The target is a helix-turn-helix domain-containing protein from Bacillota.

Target sequence: MQKQRVKTSMSVPEMGKMLGLGKVESYWLVKKNYFKTIQAAGRMRVMLDSFEDWYAGQFHYKKVDGTPPGEKWRHTTMSVPEMADLLGLKSGTAYDLVKRGYFETTLIDRRIRIITSSFEAWYQKQSHYVKISERSNENGIYREA

Starting binder sequence: MMTQKQREDFAQEGRKAFEKKSKENPENLKKIKTETLVFLERLEDEDDLTVAEAKKVLEEIESI

Computed backbone of the complex, before any changes:
């Protein structure tokens, strides 16, 4: 019976292949210190747990195998277009809502992310906007902001 | 529909407005930053953003 082995590190070229980066870009990324590296037998190794935690927290770099970045944020934040779809708003109206400051946002890789819990707290306290999933087709009264 | 060149020109103007307004009005930095980030994101993502809308948003930043 074969024992299962867990890989714990990769080379910088392996990381580069995973992200579709050339050699120069790969070493530049390592130099940024976003994730842990070690020296083993005179070679630099990228620690996989640290790398995957970083990958889950950012949106700029994308694995060539299609694994989506930013998984850490997908359950606790949403984009402005996602909020627009949720409330049935035109894009401009959704961005105006962000500017009003009713709920918290953060910036991840130069993208606005709405903090979902803050949005939901605000949503429960107001009555002007109604989620698409909660609209009555015949009896509801709605207002677009 | 705005061209890619027009979008880049507006983005440059937004970044200039951010730097200028941040120096002039540091007590409102949070508002200036939010409105600038909204502008830049809309320029990149909204296919139907018009020149008139972009000018209006830029003017709003400049008036903070």
């Amino acid at each position: 019976m074969q024992k299962q082995r867990v890989k714990t590190s990769m080379s910088v070229p392996e990381m580069g292949k995973m992200l579709g980066l050339g050699k120069v870009e790969s070493y530049w990324l390592v130099k940024k210190n976003y994730f842990k590296t070690i020296q083993a037998a005179g070679r630099m190794r990228v620690m996989l747990d640290s790398f995957e935690d970083w990958y889950a927290g950012q949106f700029h770099y994308k694995k060539v195998d299609g694994t989506p970045p930013g998984e850490k944020w997908r359950h606790t934040t949403m984009s402005v277009p996602e909020m627009a779809d949720l409330l049935g708003l035109k894009s401009g109206t959704a961005y105006d809502l962000v500017k009003r400051g009713y709920f918290e946002t953060t910036l991840i890789d130069r993208r606005i992310r709405i903090i979902t819990s803050s949005f939901e707290a605000w949503y429960q306290k107001q009555s002007h906007y109604v989620k698409i999933s909660e609209r009555s087709n015949e009896n509801g009264i709605y207002r677009e902001a | 529909m705005m061209t890619q060149k027009q979008r880049e020109d507006f983005a440059q103007e937004g970044r200039k407005a951010f730097e200028k307004k941040s120096k002039e009005n540091p007590e409102n930095l949070k508002k200036i930053k939010t409105e600038t980030l909204v502008f830049l994101e809309r320029l990149e993502d909204e296919d139907d953003l018009t020149v008139a809308e972009a000018k209006k948003v830029l003017e709003e930043i400049e008036s903070i």

All structures and binding effects here are model predictions, so experiments might show something different.

## Candidate 1: V57I

With the starting design as the reference, what does V57I in the binder's third helix do?

It is predicted to be very harmful. Binder Val57 only grazes target Lys99, yet with isoleucine the binder cannot be placed reliably on the target. So faint a contact does not explain why a small gain in bulk costs so much. Val57 stays.

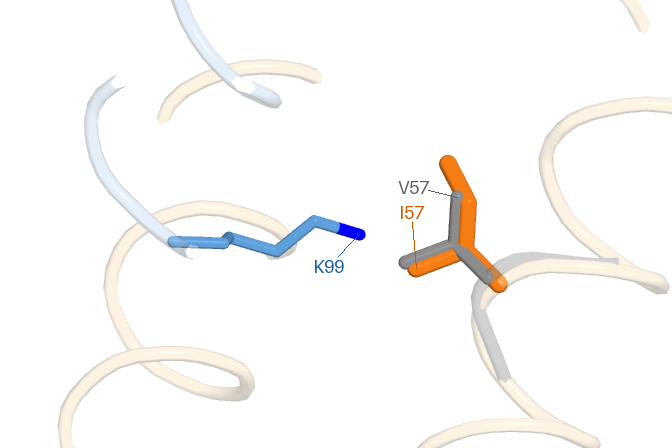
V57I is overlaid on the reference's pose near target Lys99, with the old side chain gray, the new one orange and the target residue blue. In every panel, a dashed line is a polar contact in that particular model; the text counts only contacts that most of the models share.

## Candidate 2: A52E

How does the binder fare when A52E adds a negative charge to its third helix?

Predicted binding is weaker. Neither alanine nor glutamate at this position keeps a lasting contact with the target, but the binder shifts its placement. The effect is presumably indirect, and the edit is dropped.

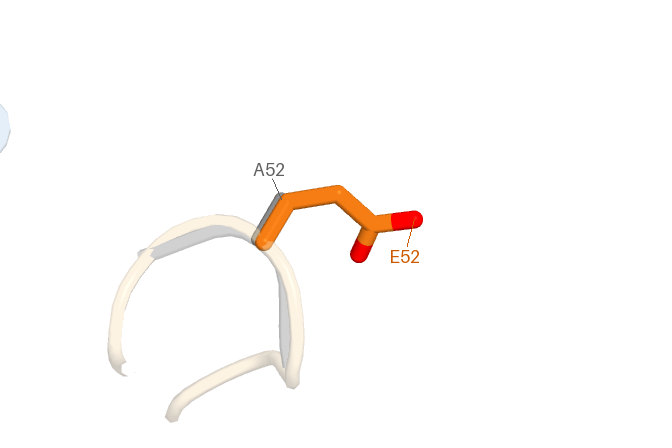
A52E is shown with the old binder overlaid on the new pose and no target residue near enough to draw.

## Candidate 3: D45N

What happens when D45N turns an acid in the binder's second helix into an amide?

Predicted binding becomes much weaker. Binder Asp45 forms a salt bridge with target Arg111, whereas the asparagine candidate has no dependable bound arrangement. The two side chains are close in size and shape, which suggests that the negative charge is what matters. Asp45 is retained.

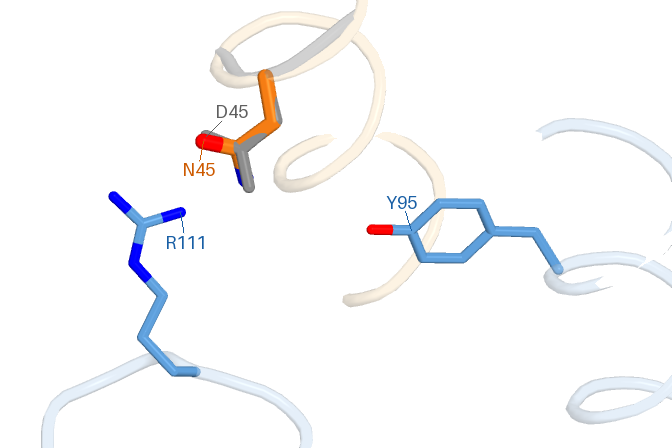
D45N is overlaid on the reference's pose beside target Tyr95 and Arg111.

## Candidate 4: E41D

E41D shortens an acidic side chain in the binder's second helix, with what result?

The edit is predicted to be harmful. Binder Glu41 lies against target Tyr95 and Ile112, hydrogen bonding to Tyr95 and to the backbone of Ile112. With Asp41 the binder docks differently: the new residue makes a salt bridge with target Arg5, rests on Lys7 and hydrogen bonds to Thr8 and Ser9. The shorter acid seems poorly suited to the original site, and the reference is unchanged.

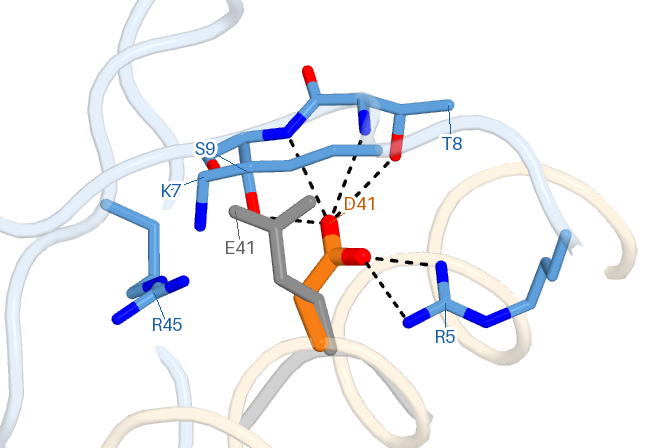
E41D is shown with the old binder overlaid on the new pose, among target Arg5, Lys7, Thr8, Ser9 and Arg45.

## Candidate 5: E44K

What follows from reversing a charge in the binder's second helix with E44K?

Predicted binding is far weaker. Binder Glu44 pairs with target Arg111 in a salt bridge, and with lysine no convincing complex emerges. The likely cause is that an attraction to the arginine has become a repulsion between positive charges. Glu44 stays.

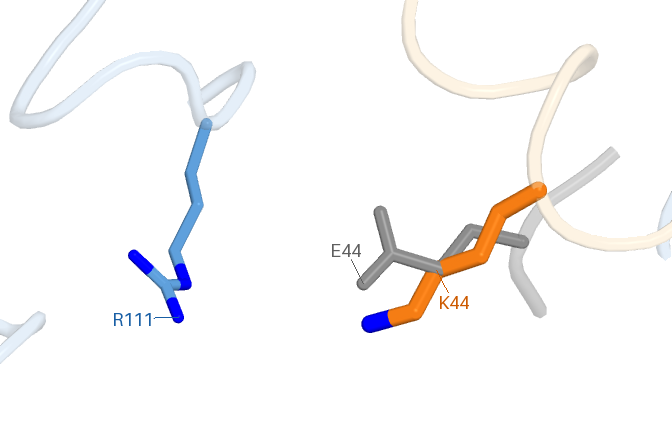
E44K is shown next to target Arg111.

## Candidate 6: R42N+E46Y

How does R42N+E46Y, which alters the binder's second helix and the loop after it, compare with the reference?

The pair is predicted to be very harmful. In the reference, binder Arg42 leans on target Tyr95, while binder Glu46 touches and hydrogen bonds to target Ser91. The candidate has no reliable placement. Asparagine may be too short to cover the target's ring, or the new tyrosine too bulky for the loop, but the effects cannot be separated. Neither edit is kept.

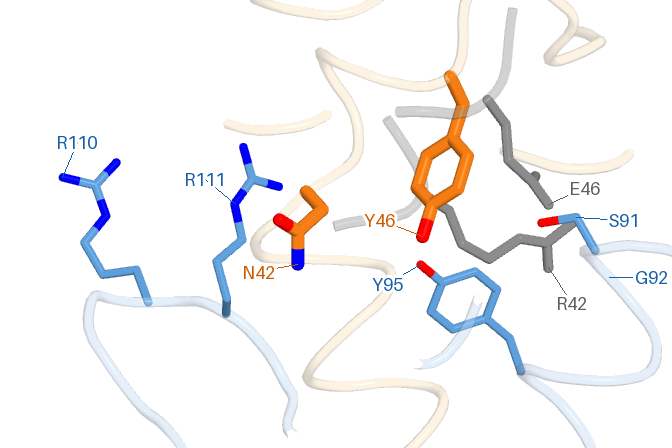
R42N+E46Y is overlaid on the reference's pose, with target Ser91, Gly92, Tyr95, Arg110 and Arg111.

## Candidate 7: E46Q

What does E46Q, which removes a charge from that binder loop, do?

It is predicted to be helpful. Binder Gln46 gives up the hydrogen bond and packing that Glu46 had with target Ser91, and makes no stable contact of its own. Instead, binder Asp47 hydrogen bonds to Ser91, and the salt bridge to target Lys99 passes from binder Glu60 to binder Glu35. The benefit plausibly comes from this rearrangement, a reminder that an existing hydrogen bond can be expendable. This candidate becomes the reference.

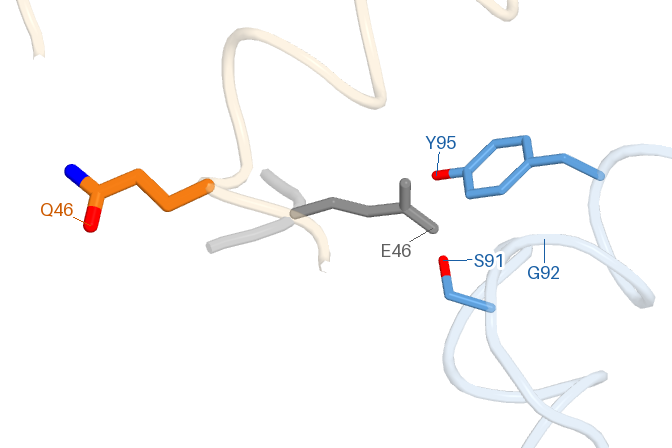
E46Q is shown with target Ser91, Gly92 and Tyr95.

## Candidate 8: V38Y

What is the effect of placing an aromatic ring in the binder's second helix with V38Y?

Much weaker binding is predicted. Binder Val38 nestles against target Tyr95 and Lys99, but the tyrosine candidate finds no well-defined position on the target. A compact nonpolar group suits a ring and the hydrocarbon stem of a lysine, and there is probably too little room for something as large as tyrosine. Val38 remains.

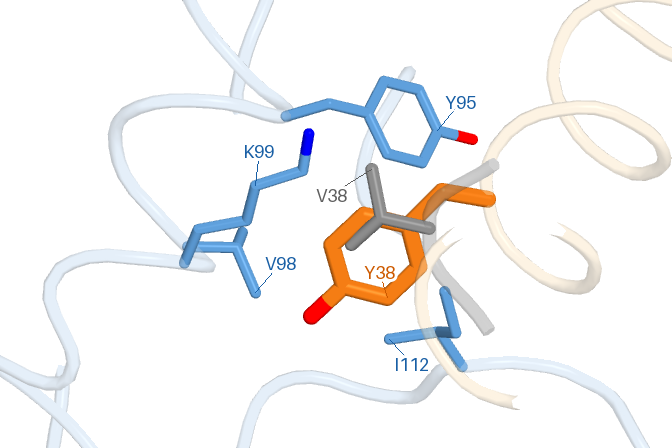
V38Y is shown among target Tyr95, Val98, Lys99 and Ile112.

## Candidate 9: E41N

How does a short, neutral amide in the binder's second helix, introduced by E41N, perform?

Predicted binding is stronger. Binder Asn41 loses the glutamate's hydrogen bond to target Tyr95 and the salt bridge it makes with Arg111 in the reference. It still lies against target Tyr95, Arg111 and Ile112 and bonds to the Ile112 backbone. It also adds a hydrogen bond to the backbone of target Arg110, and its own backbone bonds to Arg111. Nearby, binder Glu44 settles against target Arg111, and binder Asp45 touches target Pro81 and hydrogen bonds to Tyr95.

An amide can both donate and accept hydrogen bonds, which may explain why asparagine suits this stretch of target backbone when the similarly sized aspartate does not. E41N joins E46Q in the reference.

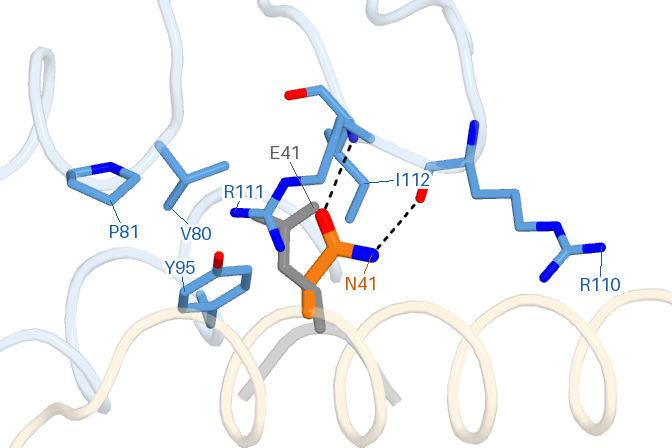
E41N is shown with target Val80, Pro81, Tyr95, Arg110, Arg111 and Ile112.

## Candidate 10: T34I

What changes when T34I makes the binder's second helix more hydrophobic?

The edit is predicted to be harmless, with no clear gain either. Threonine and isoleucine both rest against target Lys99, so that contact apparently has no need of the hydroxyl group. The reference stays as it is.

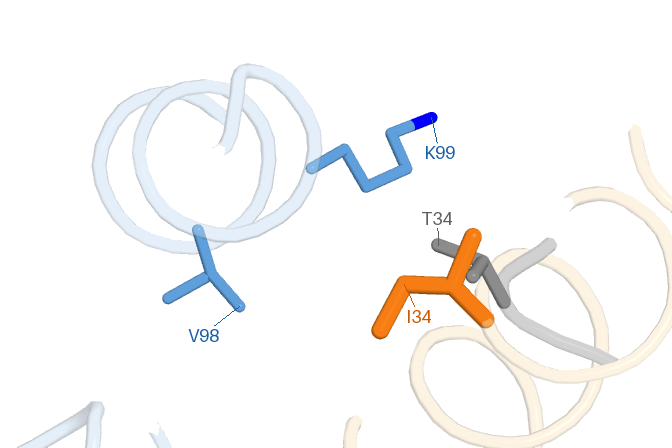
T34I is shown beside target Val98 and Lys99.

## Candidate 11: T34I+L37H

What about T34I+L37H, which alters adjacent turns of the binder's second helix?

Together the edits are predicted to be helpful. Binder Ile34 keeps the contact with target Lys99. Binder His37 covers target Leu107 and Ile112, as leucine does, and also reaches Arg110. Elsewhere, binder Lys33 meets target Leu107, binder Val38 meets target Ile112, and binder Asp48 hydrogen bonds to the backbone of target Gly92. Binder Asn41 loses its backbone bond to target Arg111, and binder Asp45 leaves target Pro81.

Since T34I alone makes little difference, L37H probably drives the gain, though it may depend on its partner. A flat, polar ring could suit a spot where a hydrophobic patch borders an arginine. Both edits enter the reference.

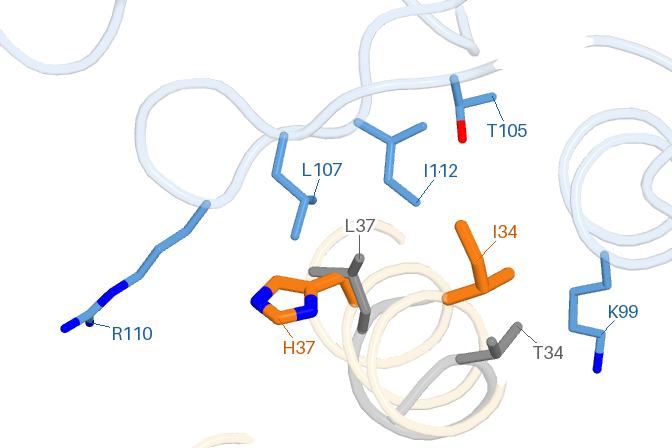
T34I+L37H is shown with target Lys99, Thr105, Leu107, Arg110 and Ile112.

## Candidate 12: D45Y

How does the binder respond when D45Y exchanges an acid in its second helix for an aromatic residue?

Predicted binding weakens sharply. Binder Asp45 has a salt bridge with target Arg111 and a hydrogen bond to target Tyr95. Tyr45 lies against Arg111 and hydrogen bonds to it, but supplies neither original interaction. Binder Gln46 gains contact with target Ser91, while binder Lys33 leaves target Leu107 and binder His37 leaves target Arg110 and Ile112. As with D45N, a neutral residue seems unable to stand in for the charge. The edit is discarded.

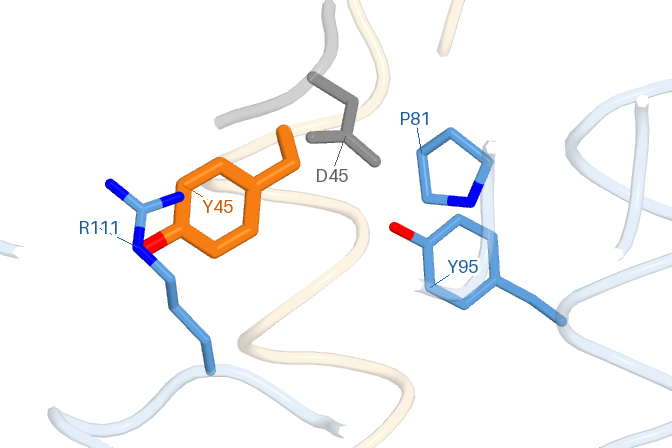
D45Y is shown with target Pro81, Tyr95 and Arg111.

## Candidate 13: D47E

What comes of lengthening an acid in the binder's loop with D47E?

This is predicted to be harmful. Like aspartate, binder Glu47 touches and hydrogen bonds to target Ser91, and it also reaches target Tyr95. However, binder Asp48 loses its hydrogen bond to the backbone of target Gly92. The longer side chain may displace the loop enough to outweigh the added contact. Asp47 is kept.

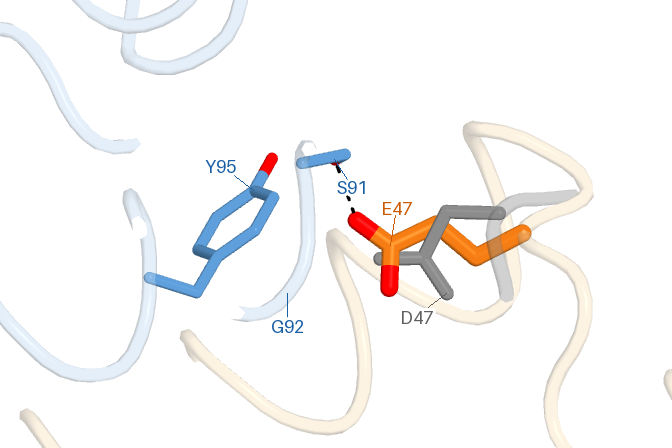
D47E is shown beside target Ser91, Gly92 and Tyr95.

## Candidate 14: V38L+D45Y

Where does V38L+D45Y, which enlarges two side chains in the binder's second helix, leave the design?

Its predicted binding is far weaker than the reference's. Binder Leu38 retains valine's contacts with target Tyr95, Lys99 and Ile112 and adds Val98. Binder Tyr45 again offers target Arg111 packing and a hydrogen bond in place of a salt bridge. Among other shifts, binder Asn41 leaves target Tyr95, and binder Glu60 replaces Glu35 as the partner of target Lys99. D45Y alone could account for a loss this large, so the effect of leucine is uncertain. Neither edit goes forward.

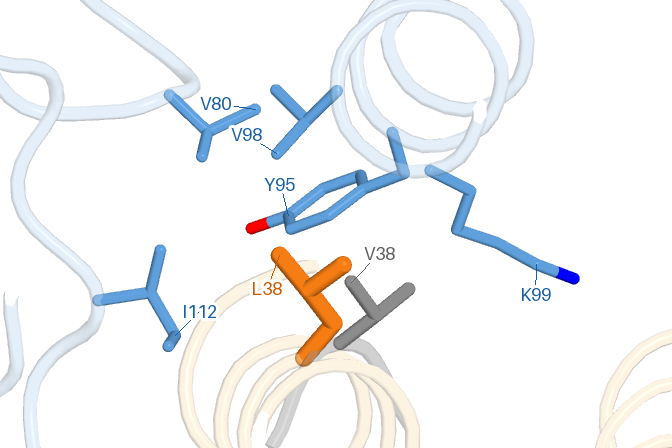
V38L is shown among target Val80, Tyr95, Val98, Lys99 and Ile112.

## Candidate 15: I32V+D45Y

What does I32V+D45Y, with edits far apart along the binder's second helix, do?

The combination is predicted to be very harmful. Binder position 32 has no persistent target contact as either isoleucine or valine. Binder Tyr45 merely rests on target Arg111, without the aspartate's salt bridge or its bond to target Tyr95. Binder Lys33 and His37 also lose touch with target Leu107 and Arg110, respectively. The missing acid is again the likeliest cause, and the reference stands.

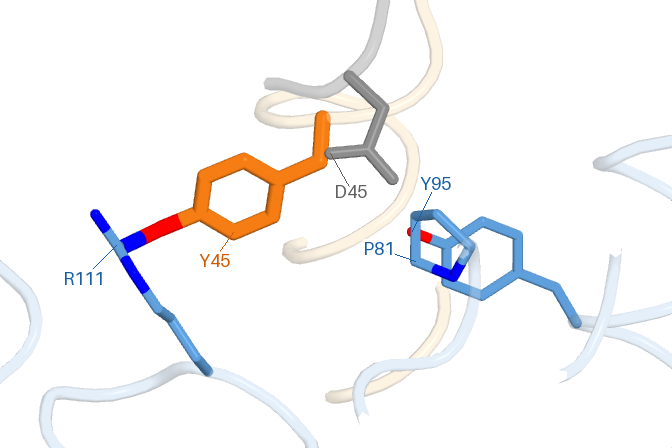
The D45Y edit of this pair is shown near target Pro81, Tyr95 and Arg111.

## Candidate 16: E44L

How does E44L, which puts a nonpolar side chain in the binder's second helix, turn out?

Predicted binding is much weaker. Binder Glu44 both lies along target Arg111 and forms a salt bridge with it, while the leucine candidate yields no trustworthy bound structure. Leucine could offer packing but no charge. Taken with E44K, this suggests that the position needs attraction to the arginine, beyond simply avoiding repulsion. Glu44 is retained.

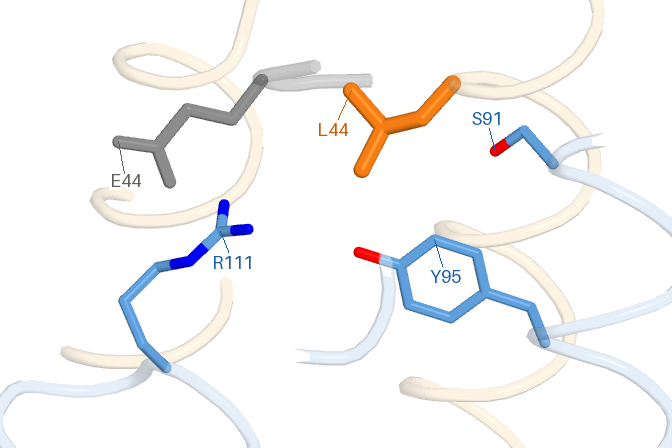
E44L is overlaid on the reference's pose, with target Ser91, Tyr95 and Arg111.

## Candidate 17: K33E

What is the result of K33E, a charge reversal early in the binder's second helix?

Weaker binding is predicted. Both side chains touch target Leu107, so the contact changes lie farther away. Binder Asp47 loses its hydrogen bond and packing with target Ser91, and binder Glu44 no longer lies against target Arg111. New contacts from binder Asp45 to target Tyr95 and binder Gln46 to target Ser91 apparently fail to compensate. How the edit causes these distant changes is unclear. Lys33 stays.

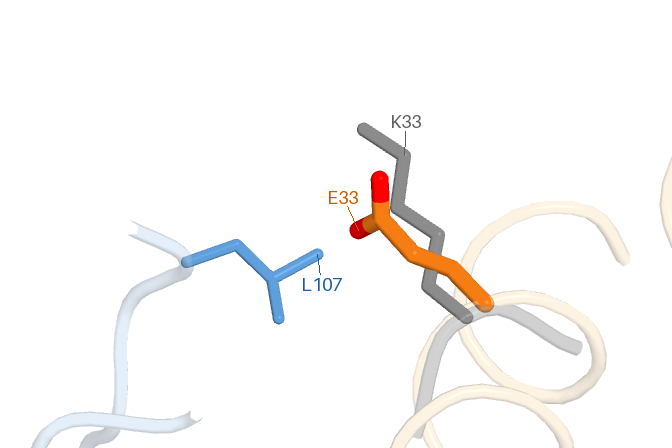
K33E is shown next to target Leu107.

## Candidate 18: N41Q

What happens when N41Q lengthens the amide side chain in the binder's second helix?

The edit is predicted to be harmful. Binder Gln41 keeps the packing with target Tyr95, Arg111 and Ile112 and the bond to the Ile112 backbone. It gains a hydrogen bond to Tyr95 but loses the one to the Arg110 backbone. Binder His37 and Glu44 also lose packing with target Arg110 and Arg111, respectively, although binder Arg15 is no longer near the like-charged Arg110. Length thus appears to matter along with amide chemistry, and Asn41 remains.

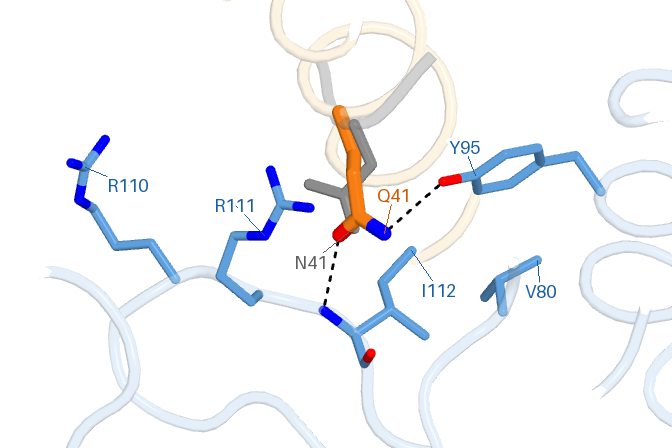
N41Q is shown with target Val80, Tyr95, Arg110, Arg111 and Ile112.

## The final design and what the target wants

The best design overall is candidate 11, which carries T34I+L37H+E41N+E46Q. Its predicted binding is much stronger than the starting design's, and its interface is modelled with confidence.

Final binder sequence: MMTQKQREDFAQEGRKAFEKKSKENPENLKKIKIETHVFLNRLEDQDDLTVAEAKKVLEEIESI

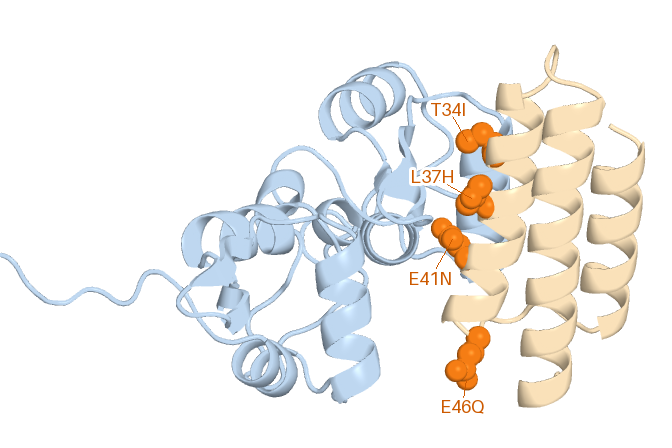
The whole final complex is shown with the target pale blue, the binder pale orange and the side chains that differ from the start as orange spheres.

The predictions favor a binder whose second helix carries most of the interface. Their clearest preference is for acids at binder positions 44 and 45, both paired with target Arg111. At binder position 41 they favor asparagine, a short amide that bonds to the backbone of target Arg110 and Ile112. A compact valine at binder position 38 fits against target Tyr95, Lys99 and Ile112. Histidine at binder position 37, tried only alongside Ile34, spans target Leu107, Arg110 and Ile112, while binder position 34 accepts threonine or isoleucine against target Lys99.

In the binder's loop, the predictions favor neutral Gln46 and the short Asp47, an arrangement in which Asp47 bonds to target Ser91 and binder Asp48 can reach the backbone of target Gly92.

The binder changes they disfavor are removing the negative charge at 44 or 45, placing tyrosine at 38, replacing Asn41 with glutamine or an acid, lengthening Asp47 and reversing the charge of Lys33. They also favor keeping binder Ala52 and Val57, where the edits tried weaken predicted binding even though these residues have little or no contact with the target.